# Refining a minibinder against polyhydroxyalkanoic acid synthase

Our target is polyhydroxyalkanoic acid synthase from Sphingopyxis.

Here is its sequence: MPSVRIAHDLPRAEVRRRMAARADDLVKLIPGGLGRVEHRWEHEDRMDFVIHAMGHSIASTAMVEDAALVIDFDLPAGLGFVRPMIEGIIRQAGDKLLLEKR

And here is the binder we start from: MEELIEEYVQLFATGKATMKEAEKLARKMEKGIKKEEREGKLSEEVRRQAYFVIDLGRHFLKRYNELFPDN

The predicted pose of the binder on its target:
């Protein structure tokens, strides 16, 4: 199961706070205009979300752990070739989100 | 063209892509697309893949730099 691990040294509550506060900003990273990200906290450390972009729906899960934020996502058939690119994009944005000074 | 697509994908796979590096490759890809179309050598699938990654990378870096400006 593919996942992107973004290391952090923050309390879990702070990671959750940053994710909740920056949800609208993360939507803007999605190509295709307004960005159609639907998200739901399933419990305090897990957010499920679906990204609708370019005719595809990408089911994703963000999991907050003690030392990392872990992002899993399922790419539709035909998009396997961009998996490394999407992983790198997530890591690049996530590093800024979690390593940002207070 | 497929090799250029892979090179572009790998640039972003580093997690440290910059606008300068990405635009250099994107412009090279655009020139290559036009050349291969003139020569009848470009499949529709490869053309779609090339524009897909170019659009994704340009959009991401534009928004990323707006949300997280350096310094």
């Amino acid at each position: 199961m593919p996942s992107v691990r973004i290391a952090h040294d923050l309390p879990r509550a702070e990671v959750r706070r940053r994710m909740a506060a920056r949800a609208d900003d993360l939507v803007k990273l999605i190509p295709g205009g307004l960005g159609r990200v639907e998200h739901r906290w399933e419990h305090e450390d897990r957010m499920d979300f679906v990204i609708h972009a370019m005719g595809h729906s990408i089911a994703s899960t963000a999991m907050v752990e003690d030392a990392a934020l872990v992002i899993d996502f399922d790419l539709p058939a035909g998009l396997g070739f961009v998996r490394p690119m999407i992983e790198g994009i997530i890591r690049q944005a996530g590093d800024k989100l979690l390593l940002e000074k207070r | 063209m497929e090799e250029l697509i892979e090179e572009y994908v790998q640039l972003f796979a580093t997690g440290k892509a910059t606008m300068k590096e990405a635009e250099k490759l994107a412009r090279k890809m655009e020139k290559g697309i036009k050349k291969e179309e003139r020569e009848g050598k470009l499949s529709e699938e490869v053309r779609r893949q090339a524009y897909f990654v170019i659009d994704l990378g340009r959009h991401f870096l534009k928004r990323y730099n707006e949300l997280f400006p350096d310094n």

Every structure and binding outcome here is a computed prediction, not a laboratory measurement.

## 1. A13G+Y64H

We begin with A13G+Y64H in the binder, and predicted affinity stays about level. Without its methyl group, binder position 13 only grazes the target's P84, while histidine keeps tyrosine's contacts with target Q92, A93 and K96. A backbone hydrogen bond from binder K16 to target Q92 also disappears, apparently at little cost. The starting sequence remains our working design.

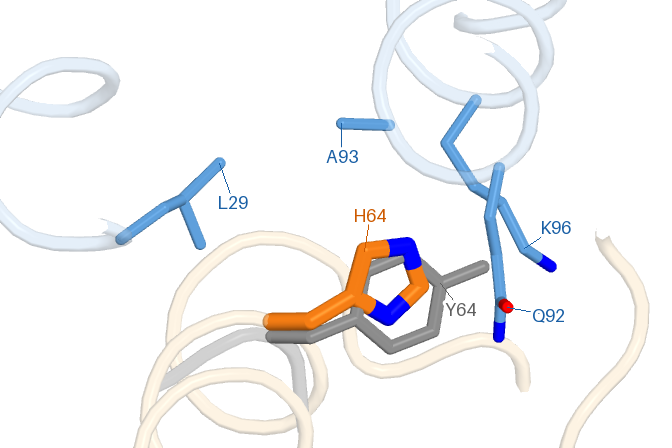
Y64H beside target L29, Q92, A93 and K96, with the old side chain in gray, the new one in orange and target residues in blue. The close-ups each come from a single predicted structure, whose polar contacts are dashed; a bond that most other predictions lack is treated as absent in the text.

## 2. Y8F+A13G

The next candidate, Y8F+A13G, leaves the modelled interaction much as it was. Phenylalanine rests against target M85 just as tyrosine does, suggesting that the hydroxyl is dispensable. Glycine again loosens the contact with target P84. We keep neither substitution.

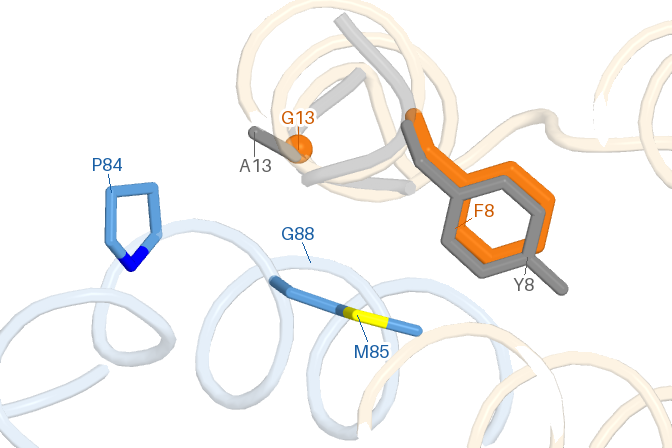
A13G and Y8F with target P84, M85 and G88.

## 3. A17K+F60L

With A17K+F60L, predicted affinity falls. The binder's F60, on its third helix, spans target L29, I89 and Q92, whereas the smaller leucine meets M85 and I89. In the binder's loop, positions 16 and 17 lose their backbone hydrogen bonds to target Q92. Both substitutions loosen the hold on that glutamine, so either could be responsible.

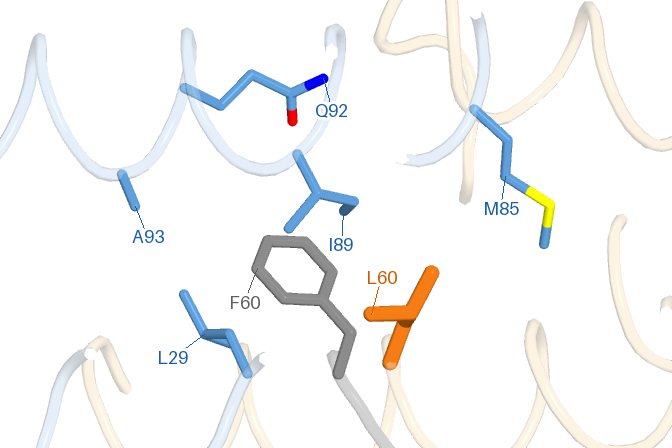
F60L among target L29, M85, I89, Q92 and A93.

## 4. V53M+F60R+R63W

V53M+F60R+R63W is predicted to impair binding severely. The binder cannot be placed reliably, so we have no new contacts to read. In the working design, V53 touches target F81 and M85, and R63 touches target K28 and L29. Putting a charged arginine where binder F60 meets hydrophobic side chains is a plausible cause, but we cannot separate it from the other changes.

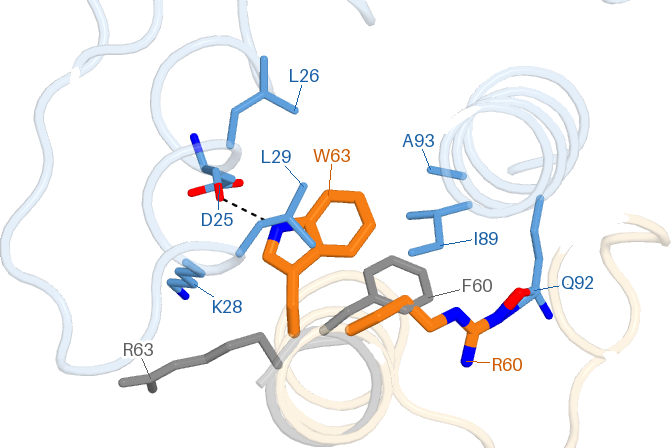
F60R and R63W with target D25, L26, K28, L29, I89, Q92 and A93.

## 5. A13W+F60Y+L67F

Now take A13W+F60Y+L67F, for which predicted affinity hardly moves. Tyrosine preserves the ring contacts at binder position 60 and adds hydrogen bonds to target Q92 and the backbone of target I89. Binder W13 and F67 gain backbone hydrogen bonds to target R91 and R22, respectively, while binder I5 and K16 lose their contacts. Extra hydrogen bonds need not bring a net gain, perhaps because polar groups give up water to form them.

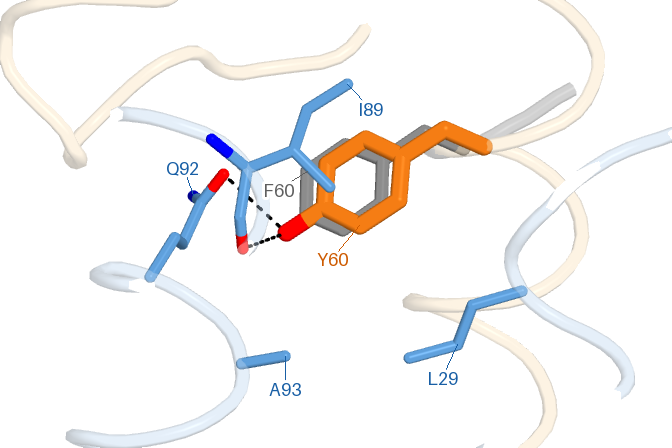
F60Y next to target L29, I89, Q92 and A93.

## 6. K24E+Q49K

K24E+Q49K makes no clear difference to predicted binding. Binder position 24, on the second helix, has no lasting contact with the target whichever charge it carries. At binder position 49, lysine lies against target F81 as glutamine does, probably because both offer methylene groups to the ring. We are still working from the starting sequence.

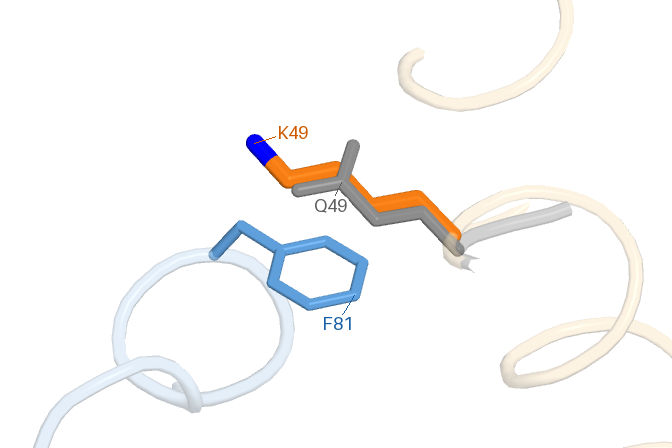
Q49K beside target F81.

## 7. R63E+Y64L+L67I

With R63E+Y64L+L67I, the modelled interaction gets stronger. Binder L64 retains the contacts with target Q92, A93 and K96 and also reaches L29. Binder I67 stays against target D25 and L29 and adds a backbone hydrogen bond to R22, although binder K16 loses its bond to target Q92.

Glutamate at binder position 63 still touches target K28 and L29, but now brings a negative charge near that lysine in place of a positive one. No salt bridge appears, so any electrostatic benefit is an inference, as is a better fit around target L29. The credit belongs to the whole set, and this candidate becomes the working design.

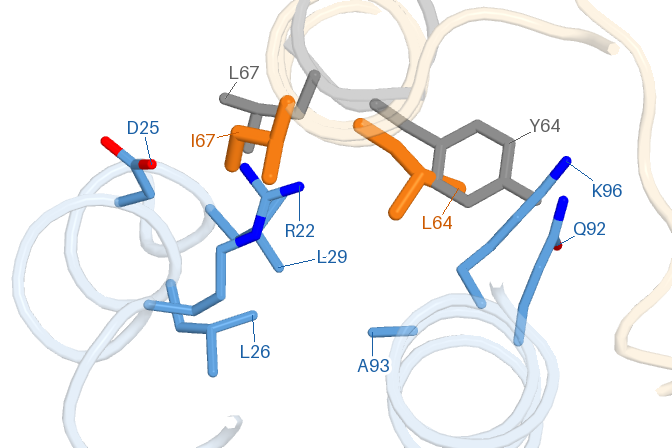
Y64L and L67I with target R22, D25, L26, L29, Q92, A93 and K96.

## 8. V9I+Q10R

On that new background, V9I+Q10R leaves predicted affinity about the same. Isoleucine adds target F81 to valine's contacts with P84 and M85. Binder Q10 only brushes target P84, and arginine finds no steady partner. The extra reach seems to buy little, and we leave both substitutions behind.

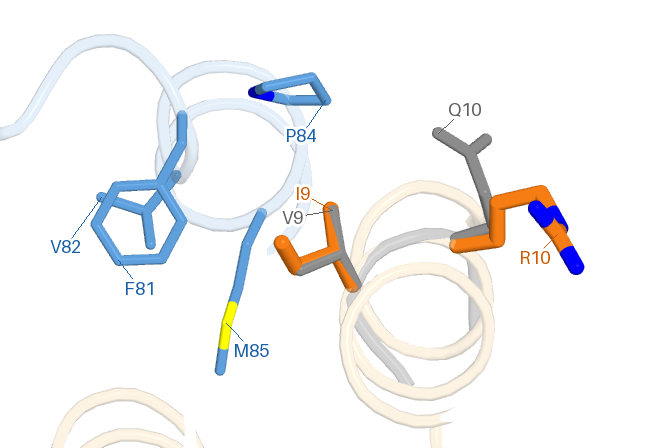
V9I and Q10R near target F81, V82, P84 and M85.

## 9. F12L+V53M+F68Q

Predicted affinity falls sharply with F12L+V53M+F68Q. In the working design, F68 lies just past the third helix against target R22, K96, L97 and E100; glutamine holds none of these. Next door, the backbone hydrogen bond of binder I67 moves from target R22 to K96. Binder L12 still meets target M85 and I89, and binder M53 trades target M85 for V82. Losing the ring at 68 looks the likeliest cause, though it is not tested alone.

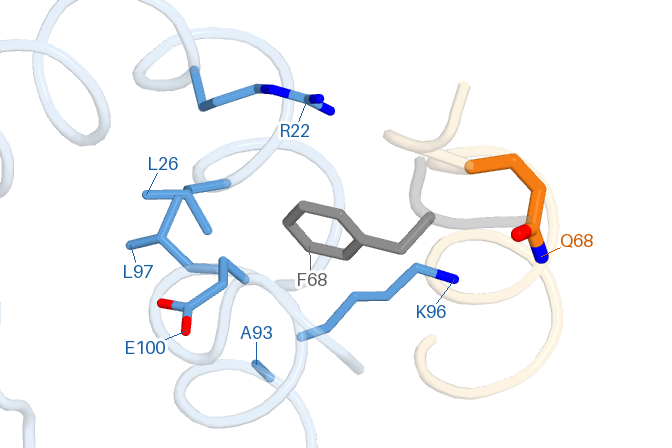
F68Q with target R22, L26, A93, K96, L97 and E100.

## 10. V9F+L64M+F68V

V9F+L64M+F68V is predicted to impair binding. Valine at binder position 68 is hydrophobic but short, reaching only target L97, and binder I67 again loses its bond to target R22. Binder M64 exchanges target Q92 for L97, while binder F9 exchanges target P84 for F81 and V82. The result fits a need for a large side chain at 68, although these other shifts may contribute.

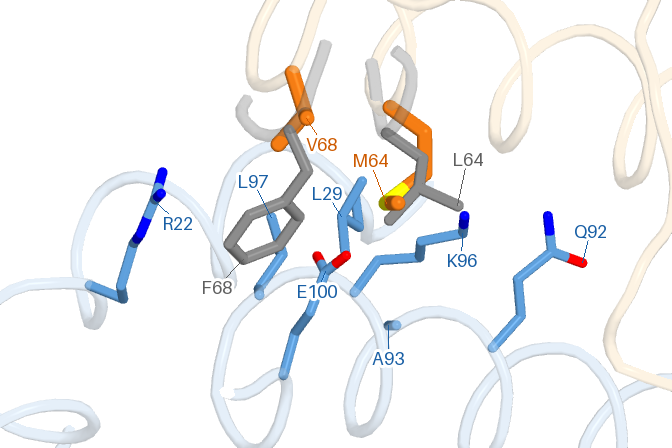
L64M and F68V among target R22, L29, Q92, A93, K96, L97 and E100.

## 11. A13S+I67Y

For A13S+I67Y, the modelled interaction is essentially unchanged. Serine sits against target P84 as alanine does. Tyrosine keeps the backbone hydrogen bond to target R22 and the contact with D25, while trading L29 for K28. A bond made through the backbone can survive a change of side chain, which may explain the tolerance. The working design stays put.

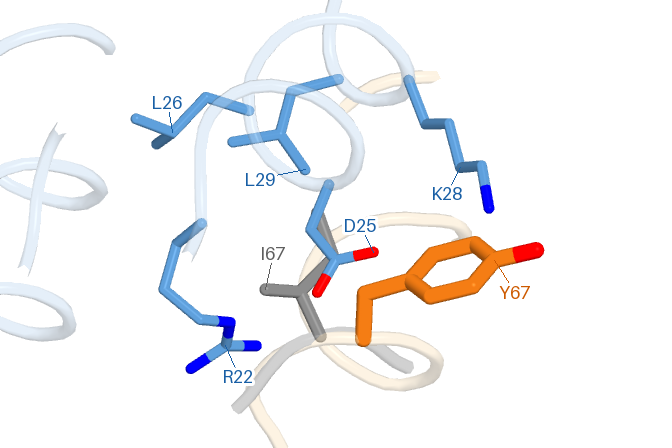
I67Y beside target R22, D25, L26, K28 and L29.

## 12. L56F+D70N

With L56F+D70N, predicted affinity rises. Phenylalanine at binder position 56 keeps leucine's contacts with target P31 and I89 and meets I86 in place of M85. Meanwhile, binder position 70 gives up a salt bridge with target K96, and asparagine makes no stable contact.

A reasonable reading is that the larger ring fills this hydrophobic patch better and the salt bridge is expendable, though neither substitution is tested alone. We carry both into the working design.

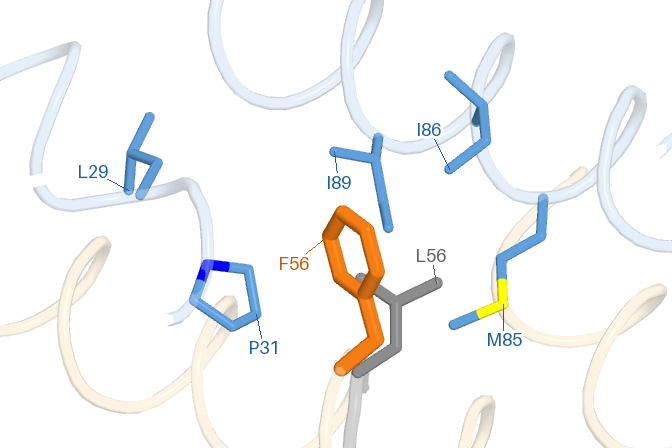
L56F among target L29, P31, M85, I86 and I89.

## 13. F12W+F52A+F60H

F12W+F52A+F60H makes the modelled interaction much weaker. Alanine at binder position 52 gives up target L79 and V82 and touches M54 instead. Binder H60 still meets target L29 and I89 and forms a hydrogen bond to Q92, but its ring is smaller and more polar. Binder W12 preserves the contacts with target M85 and I89, so lost hydrophobic surface at 52 and 60 is the likelier explanation.

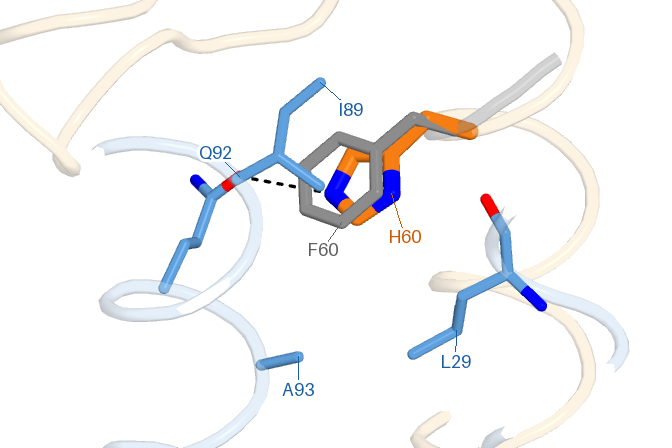
F60H with target L29, I89, Q92 and A93.

## 14. V9I+G32R+H59N

Next comes V9I+G32R+H59N, and predicted affinity drops. Binder H59 forms a hydrogen bond to the backbone of target K28 while its ring rests against L29 and P31. Asparagine bonds to the backbone of target K28 and L29 but loses that packing. V9I appeared earlier in a neutral candidate, and binder position 32 has no steady partner, so suspicion falls on the missing ring.

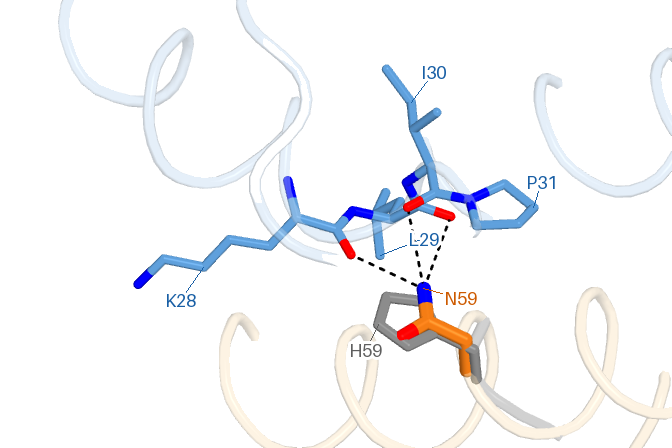
H59N alongside target K28, L29, I30 and P31.

## 15. Q49S+F60G

The modelled interaction gets weaker with Q49S+F60G. Serine still touches target F81, but glycine has no side chain to span target L29, I89 and Q92, and merely skims L29. Binder L64 also loses target K96. We can infer a gap in the middle of the interface, and glycine may destabilize the helix as well.

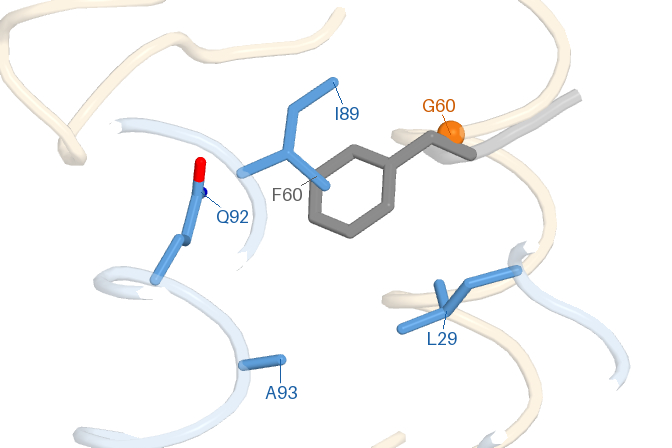
F60G facing target L29, I89, Q92 and A93.

## 16. A17P+E63S+I67L

The candidate A17P+E63S+I67L lowers predicted affinity. Proline, which has no backbone amide hydrogen, loses the bond from binder position 17 to target Q92, although binder F12 and G15 gain backbone bonds to that residue. Serine bonds to the backbone of target K28 but removes the negative charge near it. Leucine reproduces isoleucine's contacts. With losses and gains so mixed, the contacts do not settle the cause.

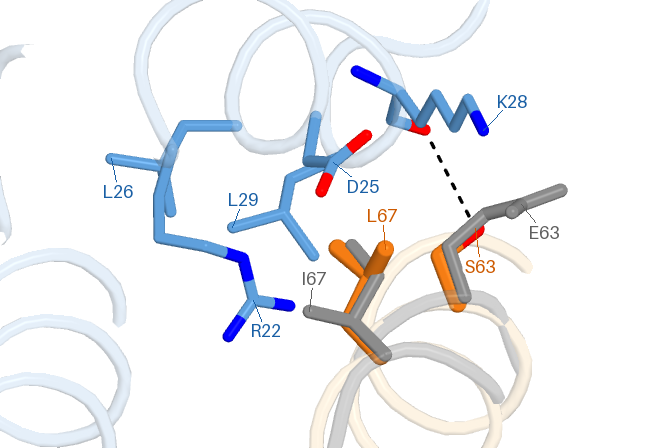
I67L and E63S with target R22, D25, L26, K28 and L29.

## 17. H59F+L61Q+I67R

H59F+L61Q+I67R is predicted to impair binding greatly. Phenylalanine lies against target L29, I30 and P31 but cannot make histidine's hydrogen bond to the K28 backbone. Arginine gains a salt bridge with target D25 yet leaves L29. Binder position 61 hardly meets the target either way, so any harm from glutamine might come through the binder's own fold. Whatever the cause, the new salt bridge does not rescue this candidate.

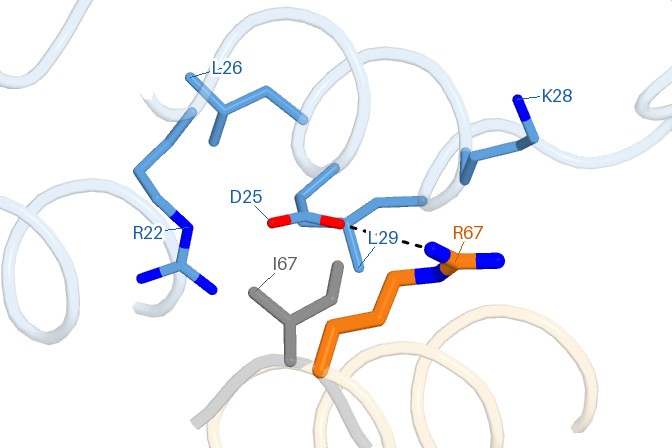
I67R near target R22, D25, L26, K28 and L29.

## What this target wants from a binder

Our best design carries L56F+R63E+Y64L+L67I+D70N, from candidates 7 and 12. Its modelled interface is confident, and it is predicted to bind far better than the start.

Here is its sequence: MEELIEEYVQLFATGKATMKEAEKLARKMEKGIKKEEREGKLSEEVRRQAYFVIDFGRHFLKELNEIFPNN

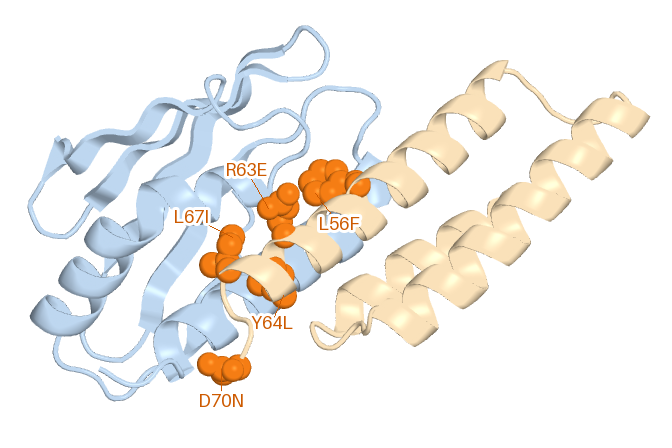
The whole final complex, with the target in pale blue, the binder in pale orange and the side chains that differ from the start as orange spheres.

So what should we take away? The predictions favor a largely hydrophobic face along the binder's third helix. F52 covers target L79 and V82, V53 meets target F81 and M85, F56 reaches target P31, I86 and I89, and F60 spans target L29, I89 and Q92. Just beyond the helix, binder F68 supplies another large ring near target R22 and L97. The binder's first helix adds hydrophobic support around target P84 and M85, and tolerates modest changes at positions 8, 9 and 13.

Around that core, the predictions favor histidine at binder position 59, combining a ring with a hydrogen bond, and glutamate at 63 together with leucine at 64 and isoleucine at 67. Position 67 also appears to accept aromatic residues. The best design retains backbone hydrogen bonds from binder A17 to target Q92 and from binder I67 to target R22.

The predictions argue against shrinking the binder's rings at 52, 60 and 68 or replacing them with strongly polar groups, although tyrosine seems tolerated at 60. Candidates that replace binder H59 or A17, or put methionine at 53, also fare worse. Because substitutions always arrive in groups, these preferences remain inferences. Still, the computed pattern favors preserving hydrophobic coverage over trading it for an extra hydrogen bond or salt bridge.